A histidine near the end of a helix stood out in the site that this antibody Fv addressed on its target, a DUF2470 domain-containing protein from Euzebya. Around it lay a short loop, the edge of a sheet and part of another helix. All structures and binding outcomes described here came from computation, and none was measured.

The target sequence, which may be one domain of the protein, was: MGDGRAPAGTLPPMSDYQRAVDHMNADHADALVDIVRHVTGMHVTGVTITSMDDRGFDVEIVDDDTTGTARIPFPDGPIDPSAVRQVMVDMTRRARDEA

The starting Fv was: VH: QVQLQQSGADLVRPGASVKLSCTASGFKFTNYYMHWVKQRPEQGLEWIGRIDVGTGKTKYAPKFQDKATLTADTSSNTAYLQLSSLTSEDTAVYYCGRLLMLQSWGQGTTLTVSS VL: DIVMTQSQKLMSTSVGDRVSITCKASQIVKVYVAWYQQKPGQSPKPLIYLLSRRNTGVPDRFTGSGSGTDFTLTINNVQSDDLADYFCLQFYTTPHTFGAGTKLELK

A model of the two together, with the target as the first chain:
């Protein structure tokens, strides 16, 4: 589901989460690094969200000369697109408090 | 291959200090937290603390705040756990490791504090 | 400190069974839970992180689930290689704390 693919049967709107993905990747790269450090234990040089759905998001992780992927769930279960901003803020605060 | 090689078993007297080592290979040492965990048969696993290898910043469990000192030497890819004022309660196996997503634990170091 | 309680210290099972190992946190820890396996004479091995994500190389018969304070490691189709001790860990806040463990043995 994470590539913004629509369910079969109807033509849904563009991914409702894609705006949040674009925003986080463009403006909040440091927050993504902090979140990944908290949940994986890695200091990394770059993190890009590659997909998001109601249950979490997928990331591509760069740590100099290697890349990897991970799936990061939203901490309190499924959320709608309007809640994504606040959930990401909360995840970032937790990560920074635990740094 | 990823490896964390810990120093060999040690037998020490009460009141002494000891410095246990954990040498990393196969990954970029400075990119990770290195965690230390104590294991005794009847007390299970206890998190001692962690060091952010890249910055040198540490966090400790309160129980170990005055017992343990974590350091790292990036030139030798080695993390250290120093234990001071040893007592019989410090007799345990000590593990270093990266936790969570990436799996790597050292083989453990058995420390015996004996009268 | 957050206490992680594994109420079953010992569970007996047979090859092919489904077993569920539980862990209860004394405070809400959300998805910040991991599970480890340990065999005699070996260091702990990671199984699950972030509640339900399998570490690399872990068979899909291991699944993690739960919410808030109540967490479960489920092993479907138990194999003899799965006989070990199992520990939960919370990493929501420091100090990180482990459960006391559940030993899985053959009936």
């Amino acid at each position: 589901m994470g590539d913004g693919r629509a369910p079969a049967g109807t033509l849904p709107p563009m991914s409702d989460y894609q705006r949040a993905v674009d925003h986080m990747n463009a403006d909040h790269a440091d927050a993504l690094v902090d979140i990944v450090r908290h949940v994986t234990g890695m200091h990394v040089t770059g993190v890009t969200i590659t997909s998001m759905d109601d249950r979490g998001f997928d990331v591509e992780i760069v740590d100099d000369d290697t890349t990897g992927t991970a799936r990061i769930p939203f901490p309190d279960g499924p959320i709608d697109p309007s809640a994504v901003r606040q959930v990401m803020v909360d995840m970032t605060r937790r990560a920074r408090d635990e740094a | 291959q990823v490896q964390l090689q810990q120093s060999g078993a040690d037998l020490v007297r009460p009141g002494a200090s000891v410095k246990l080592s954990c040498t990393a290979s196969g990954f970029k040492f400075t990119n990770y937290y290195m965690h230390w965990v104590k294991q005794r048969p009847e007390q299970g696993l206890e998190w001692i603390g962690r060091i952010d290898v890249g910055t040198g910043k540490t966090k400790y469990a309160p129980k170990f705040q005055d017992k343990a000192t974590l350091t790292a030497d990036t030139s030798s890819n080695t993390a250290y756990l120093q234990l001071s004022s040893l007592t019989s309660e410090d007799t345990a196996v000590y593990y270093c490791g990266r936790l969570l997503m990436l799996q790597s634990w050292g083989q453990g170091t058995t420390l015996t504090v004996s009268s | 400190d957050i206490v992680m309680t594994q109420s079953q210290k010992l569970m007996s099972t047979s090859v092919g069974d489904r077993v569920s190992i539980t862990c209860k946190a004394s405070q809400i820890v959300k998805v910040y839970v991991a599970w480890y396996q340990q065999k005699p004479g070996q260091s702990p091995k990671p199984l699950i992180y972030l509640l339900s994500r399998r570490n690399t190389g872990v068979p899909d018969r291991f699944t993690g689930s739960g919410s808030g304070t109540d967490f479960t490691l489920t092993i479907n189709n138990v194999q003899s290689d799965d006989l070990a001790d199992y520990f939960c860990l919370q990493f929501y806040t420091t100090p990180h704390t482990f459960g006391a463990g559940t030993k899985l043995e053959l009936k």

Residues are numbered sequentially along each chain, not by an antibody convention. In the starting model, the light chain met the target's His38, the stretch from Arg71 to Asp76, and Arg94 and Glu98. The heavy chain covered the target from Arg37 to His43 and reached Asp64 and the end of the last helix. Each candidate was made from, and compared with, the best design at that point, called the reference.

## Heavy-chain K59L

The predicted effect of heavy-chain K59L was strongly negative, and the starting design remained the reference. Heavy-chain Lys59, in CDR-H2, had hydrogen-bonded to the backbone of the target's Asp97, Glu98 and Ala99. The end of a helix exposes carbonyl oxygens that suit a long, positively charged donor, and leucine has nothing to offer them. That probably explains the result, although the candidate could not be placed reliably enough to inspect its contacts.

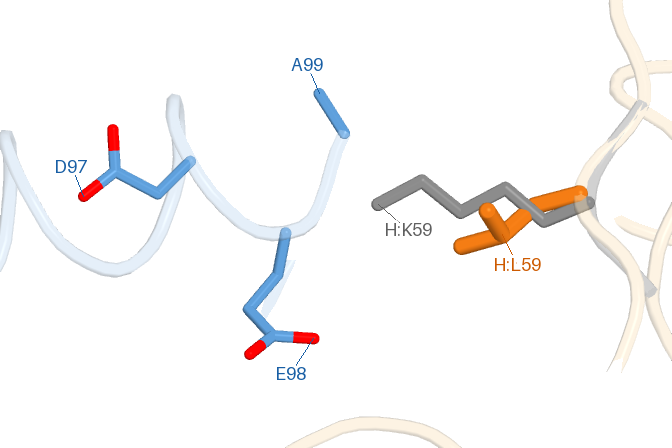
Heavy-chain K59L near the target's Asp97, Glu98 and Ala99, with the old side chain in gray, the new one in orange and target residues in blue. In every panel, a dashed line is a polar contact in that particular model; the text follows the consensus of the predictions, so the two can differ.

## Light-chain F91Y + T93Y

With light-chain F91Y + T93Y, both in CDR-L3, the Fv was predicted to bind worse, and the pair was dropped. Position 91 kept its backbone hydrogen bond to the target's His38. At position 93, threonine had hydrogen-bonded to the target's Glu98, whereas the bulkier tyrosine lay against Arg94 instead.

Heavy-chain Arg50 and light-chain Arg53 gained bonds to the target backbone, but heavy-chain Asp52 lost its bond to the target's His43, and heavy-chain Met101 left Ala70. Giving up a small hydroxyl beside Glu98 may have been costly, but neither substitution was tested alone.

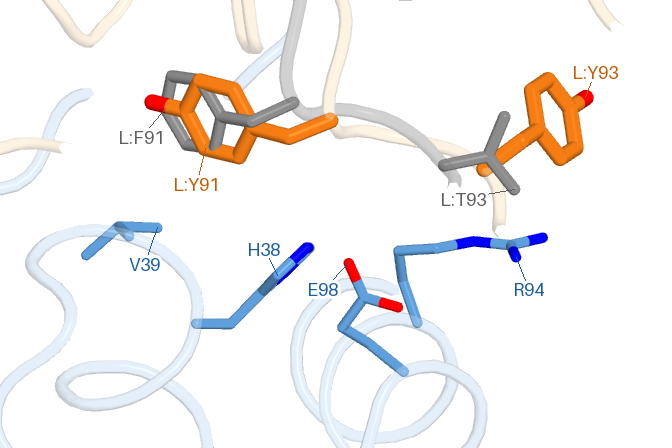
Light-chain F91Y + T93Y with the target's His38, Val39, Arg94 and Glu98.

## Light-chain Y32F + Y49F

Light-chain Y32F + Y49F underperformed badly in silico and was discarded. Light-chain Tyr32, in CDR-L1, had rested against the target's His38 and Pro75, while the framework residue Tyr49 only grazed Val39. Both rings were retained and only their hydroxyls removed, yet no dependable binding mode emerged. The earlier contacts do not explain so large a loss, nor show which hydroxyl mattered.

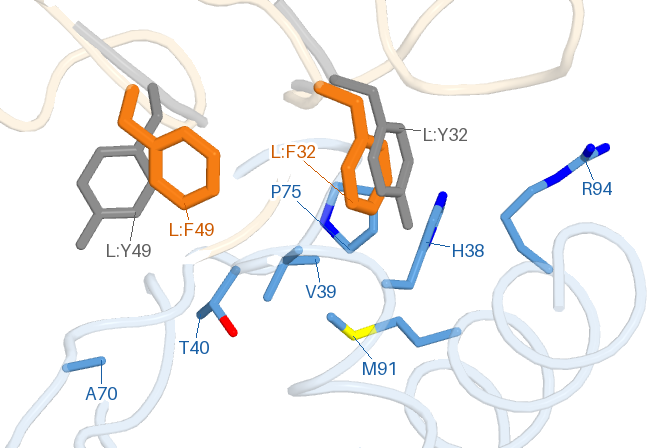
Light-chain Y32F + Y49F laid onto the earlier design's pose, with target residues including His38, Val39 and Pro75.

## Light-chain R53Y

Light-chain R53Y was computed to be neutral, so arginine stayed. This CDR-L2 residue had lain against the target's Arg71. Tyrosine kept that contact and extended it to Pro73, and light-chain Val31 gained a main-chain hydrogen bond with the target's Pro75. An aromatic ring is a reasonable neighbor for both arginine and proline, but the added contacts brought no predicted advantage.

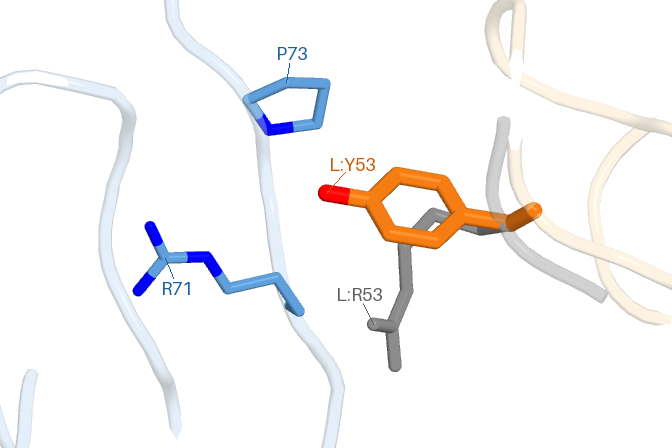
Light-chain R53Y beside the target's Arg71 and Pro73.

## Heavy-chain R50H

Heavy-chain R50H was predicted to bind worse and was not kept. The CDR-H2 arginine had donated a hydrogen bond to the backbone of the target's Glu98, but the shorter histidine scarcely reached Glu98 or Ala99. Heavy-chain Lys59 also lost its bond to Glu98, and heavy-chain Asp52 its bond to the target's His43. As at position 59, reach and positive charge seemed to matter at this helix end.

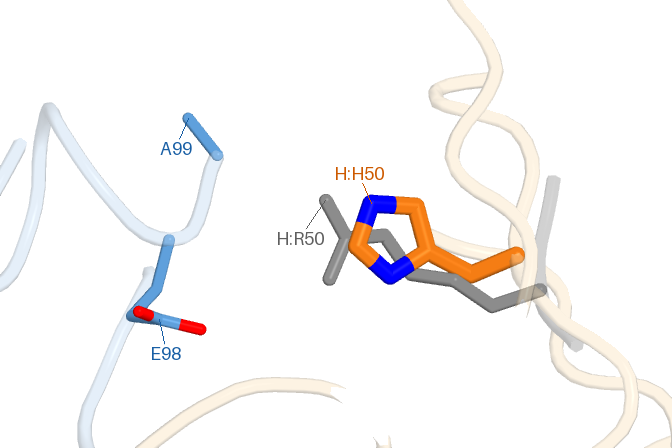
Heavy-chain R50H near the target's Glu98 and Ala99.

## Heavy-chain D52E + K59N

The heavy-chain pair D52E + K59N was computed to be highly unfavorable, leaving the reference unchanged. Heavy-chain Asp52 had sat against the target's His43 and hydrogen-bonded to it, and glutamate lengthens that arm by a methylene. Asparagine at position 59 can donate hydrogen bonds but lacks the length and charge of lysine. No trustworthy complex was obtained. Since replacing Lys59 alone had been very damaging in the predictions, its loss might have sufficed here, and the effect of Glu52 remained unknown.

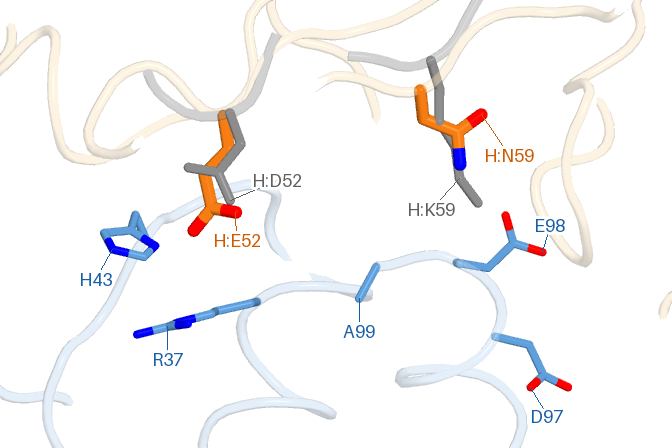
Heavy-chain D52E + K59N with the target's Arg37, His43, Asp97, Glu98 and Ala99.

## Heavy-chain T30Q + light-chain Y32I

Combining heavy-chain T30Q with light-chain Y32I gave an Fv predicted to bind much worse, and it was set aside. Heavy-chain Thr30 had been only marginally in touch with the target's His43. Isoleucine at light-chain position 32 replaced the flat ring that had met the target's His38 and Pro75 with a shorter, branched group. The candidate's placement was too uncertain to interpret. Both candidates that removed this tyrosine fared very poorly, which casts suspicion on its loss, though each carried a second substitution.

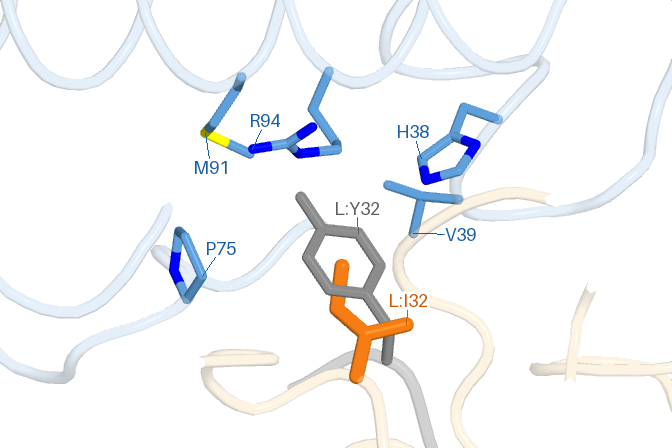
Light-chain Y32I among target residues including His38, Val39 and Pro75.

## Heavy-chain Y32R

For heavy-chain Y32R the predicted effect was negative, and the tyrosine was retained. Its ring, in CDR-H1, had leaned on the target's Met42. Arginine gave up that contact for a salt bridge with the target's Asp63. Neighboring heavy-chain Tyr33 lost its packing against the target's Arg37, while light-chain Thr94 settled against Glu98. Apparently the new ion pair did not repay the loss of an aromatic face on methionine.

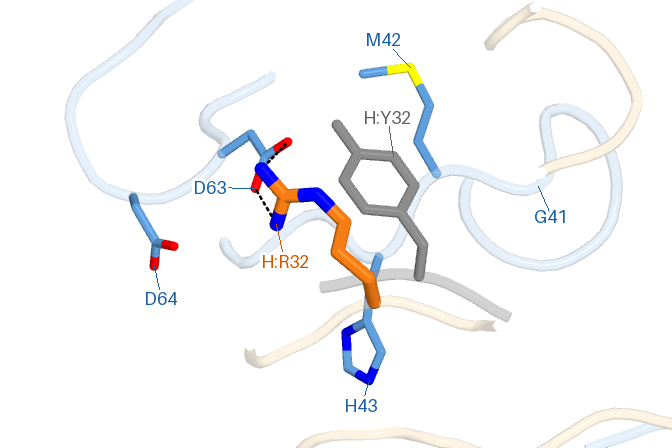
Heavy-chain Y32R with target residues including Met42, Asp63 and Asp64.

## Heavy-chain K28H

Heavy-chain K28H performed about as well as the reference in silico and was not adopted. Lysine at this CDR-H1 position had formed a salt bridge with the target's Asp64, which histidine merely brushed. Elsewhere, the bond to the backbone of the target's Ala99 passed from heavy-chain Lys59 to Arg50, and Lys59 came to rest against Glu98. The salt bridge seemed dispensable, as ion pairs exposed to water often are.

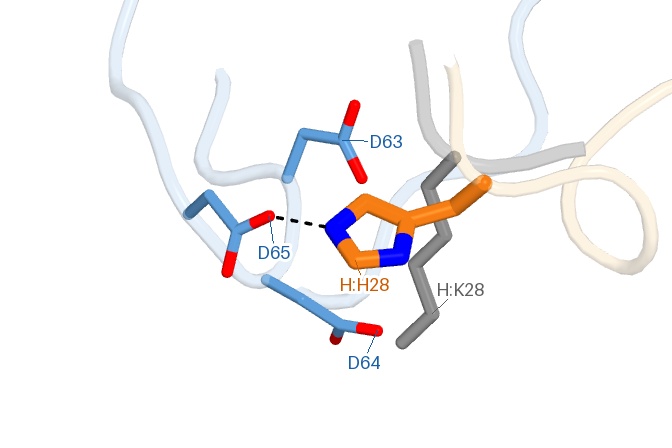
Heavy-chain K28H near the target's Asp63, Asp64 and Asp65.

## Heavy-chain N31E + L100G

Heavy-chain N31E + L100G had a severely negative predicted effect and was rejected. Heavy-chain Asn31 had made a main-chain hydrogen bond with the target's His43, and heavy-chain Leu100, in CDR-H3, had covered Thr40. Glutamate would bring negative charge toward the target's Asp63 and Asp64, while glycine would remove the cover from Thr40 and loosen the loop. Either could have done the damage, and there was no reliable model to decide between them.

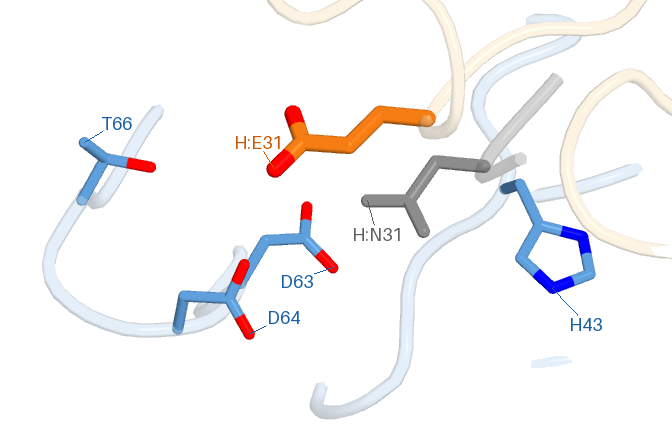
Heavy-chain N31E with the target's His43, Asp63, Asp64 and Thr66.

## Heavy-chain N31S + L100Q

Heavy-chain N31S + L100Q was predicted to bind far better and became the reference. Heavy-chain Ser31 kept the main-chain bond with the target's His43 and added a hydrogen bond to Asp63. Heavy-chain Gln100 still covered the target's Thr40, but it also met Gly41 and hydrogen-bonded to the backbone of His38.

A small hydroxyl suits a nearby carboxylate, and glutamine offers roughly the bulk of leucine with a tip that can satisfy a carbonyl at a helix end. Both readings fit the poor showing of glutamate and glycine, but the credit belongs to the pair.

Further off, heavy-chain Lys28 gained contact with the target's Asp63, and light-chain Val31 and Arg53 bonded to the backbone at Pro75 and Arg71, respectively. Heavy-chain Lys59 lost its bond to Ala99.

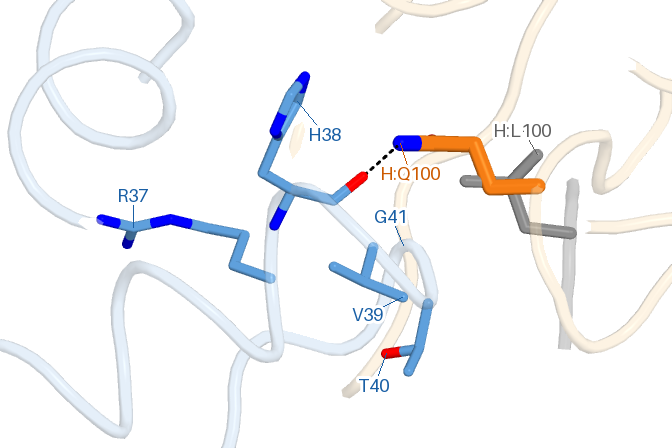
Heavy-chain L100Q beside the target segment from Arg37 to Gly41.

## Light-chain Y92F

Against the new reference, light-chain Y92F was computed to be unfavorable and was not carried forward. Phenylalanine in CDR-L3 preserved both the backbone hydrogen bond to the target's His38 and the ring contact with Arg94, so the local contacts did not explain the result.

The differences lay elsewhere. Light-chain Phe91 and Val31 lost their backbone bonds to the target's His38 and Pro75, and light-chain Arg53 left Pro73. Heavy-chain Asp52 gained a salt bridge with the target's Arg37, and heavy-chain Lys57 reached Ala99. This suggests a small shift of the whole Fv away from its light-chain contacts.

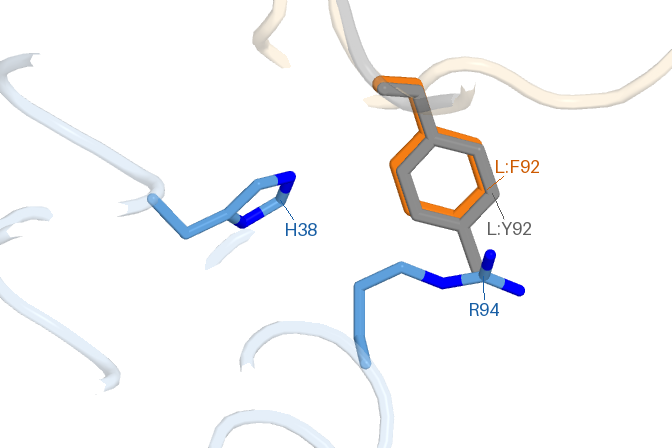
Light-chain Y92F with the target's His38 and Arg94.

## Heavy-chain Y32Q + light-chain R53I

Heavy-chain Y32Q together with light-chain R53I underperformed in silico, and neither was kept. Heavy-chain Gln32 only skimmed the target's Gly41 and Met42, where tyrosine had sat firmly on the methionine. Light-chain Ile53 made no lasting contact, whereas arginine had touched the target's Arg71 and Pro73 and bonded to the Arg71 backbone.

Heavy-chain Asp52 also lost its packing against the target's His43, and light-chain Phe91 its bond to His38, though heavy-chain Lys57 reached Ala99. The result echoed heavy-chain Y32R, making the lost ring a plausible but unproven cause.

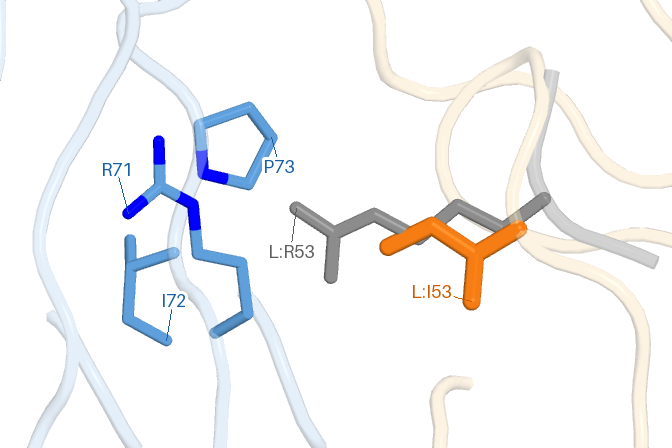
Light-chain R53I near the target's Arg71, Ile72 and Pro73.

## Heavy-chain Y33L

The predicted effect of heavy-chain Y33L was positive, and this candidate became the reference. Leucine in CDR-H1 did what tyrosine had done in the preceding reference, lying against the target's Arg37 and Gly41 and sharing a main-chain hydrogen bond with Gly41. The gains appeared at other positions: heavy-chain Lys57 met the target's Ala99, heavy-chain Lys59 lay along Glu98, and light-chain Val31 touched Pro73. The smaller side chain may have let the surfaces settle closer together.

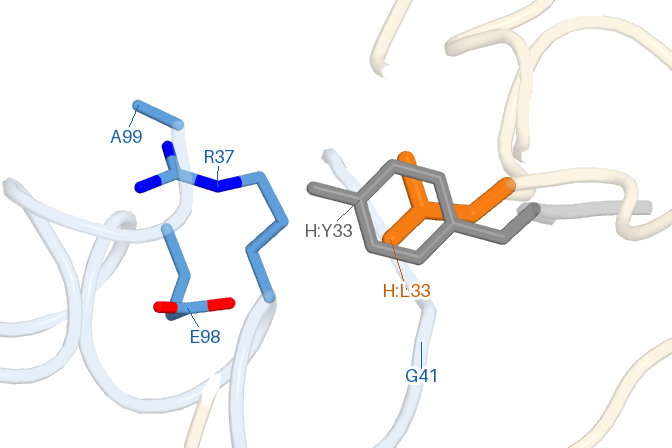
Heavy-chain Y33L with the target's Arg37, Gly41, Glu98 and Ala99.

## Light-chain R53E

Light-chain R53E left predicted binding essentially unchanged, and the reference stood. Arginine had bonded to the backbone of the target's Arg71 and touched Pro73, at the price of holding like charges close together. Glutamate removed that repulsion but formed no salt bridge or other persistent contact. The loss and the relief may have cancelled, or, given the neutral result with tyrosine, the position may simply have contributed little.

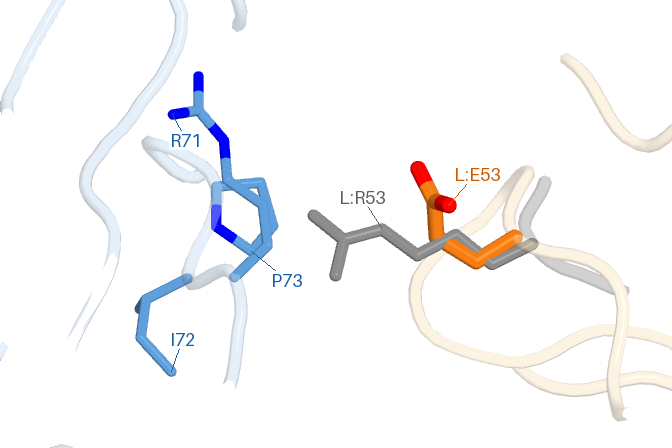
Light-chain R53E beside the target's Arg71, Ile72 and Pro73.

## Light-chain Y92F with heavy-chain Leu33

Made on the reference carrying heavy-chain Leu33, light-chain Y92F was computed to be neutral and was not taken up. Like tyrosine, phenylalanine lay against the target's Arg94 and hydrogen-bonded through its backbone to His38 and Arg94. This time the surrounding contacts held. The earlier penalty thus seemed to depend on the rest of the interface, rather than on a fixed need for the hydroxyl.

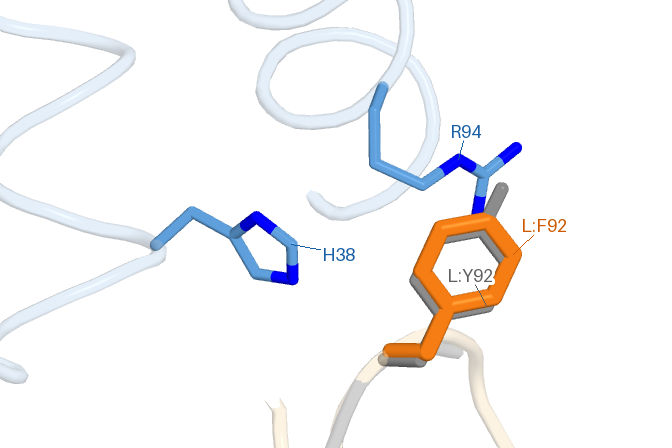
Light-chain Y92F next to the target's His38 and Arg94.

## Heavy-chain Y32F

Heavy-chain Y32F was predicted to bind about as well as the reference, which was retained. Phenylalanine kept the contact with the target's Met42, although heavy-chain Leu102 lost its own. Set beside the poorer candidates carrying arginine or glutamine here, this suggested that the ring mattered and the hydroxyl did not.

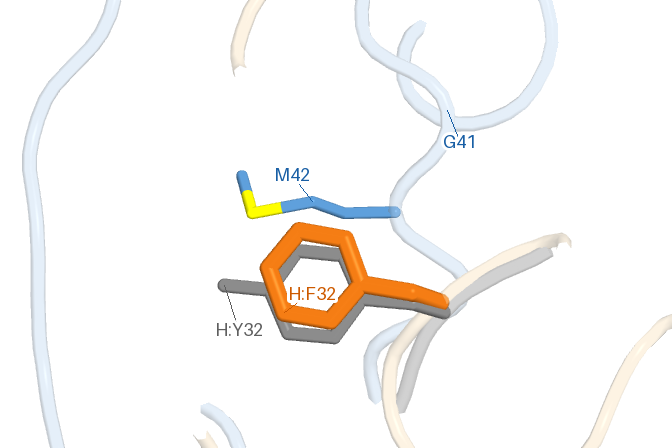
Heavy-chain Y32F with the target's Gly41 and Met42.

## The resulting design

The best design carried heavy-chain N31S + Y33L + L100Q with the light chain unchanged. It was predicted to bind far better than the start, with a confidently modelled interface.

Its sequence was: VH: QVQLQQSGADLVRPGASVKLSCTASGFKFTSYLMHWVKQRPEQGLEWIGRIDVGTGKTKYAPKFQDKATLTADTSSNTAYLQLSSLTSEDTAVYYCGRLQMLQSWGQGTTLTVSS VL: DIVMTQSQKLMSTSVGDRVSITCKASQIVKVYVAWYQQKPGQSPKPLIYLLSRRNTGVPDRFTGSGSGTDFTLTINNVQSDDLADYFCLQFYTTPHTFGAGTKLELK

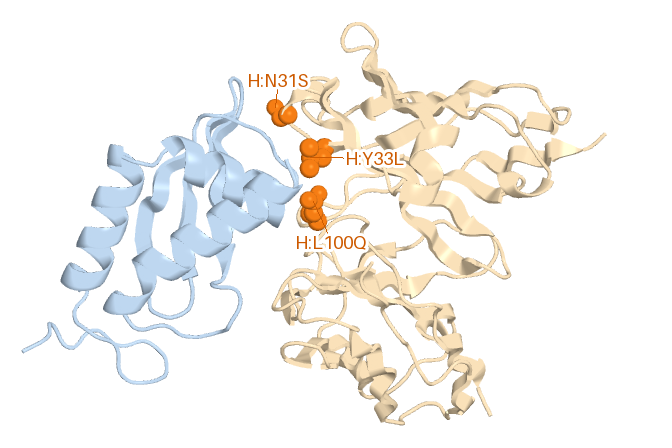
The whole final complex, with the target in pale blue, the binder in pale orange and side chains that differ from the start as orange spheres.

## What the target wants

The predictions favored a binder that engages the exposed backbone of the target from His38 to His43. In the heavy chain, that meant glutamine at 100 toward His38, paired with serine at 31 toward Asp63, leucine rather than tyrosine at 33 against Arg37 and Gly41, and an aromatic ring at 32 on Met42. At the helix end from Asp97 to Ala99, they favored long, positive donors, heavy-chain Arg50 and Lys59.

In the light chain, they favored keeping Tyr32 against the target's His38 and Pro75 and Thr93 beside Glu98, although that evidence came only from paired substitutions. Tyrosine remained the safer choice at light-chain 92, against the target's Arg94. Heavy-chain 28 and light-chain 53 tolerated the single substitutions tried.

The predictions argued against shortening or neutralizing heavy-chain 50 and 59, trading the ring at heavy-chain 32 for a salt bridge, and combining an acid at heavy-chain 31 with glycine at 100. The computed gains came with additional neutral hydrogen bonds and a closer fit, while the existing anchors were preserved.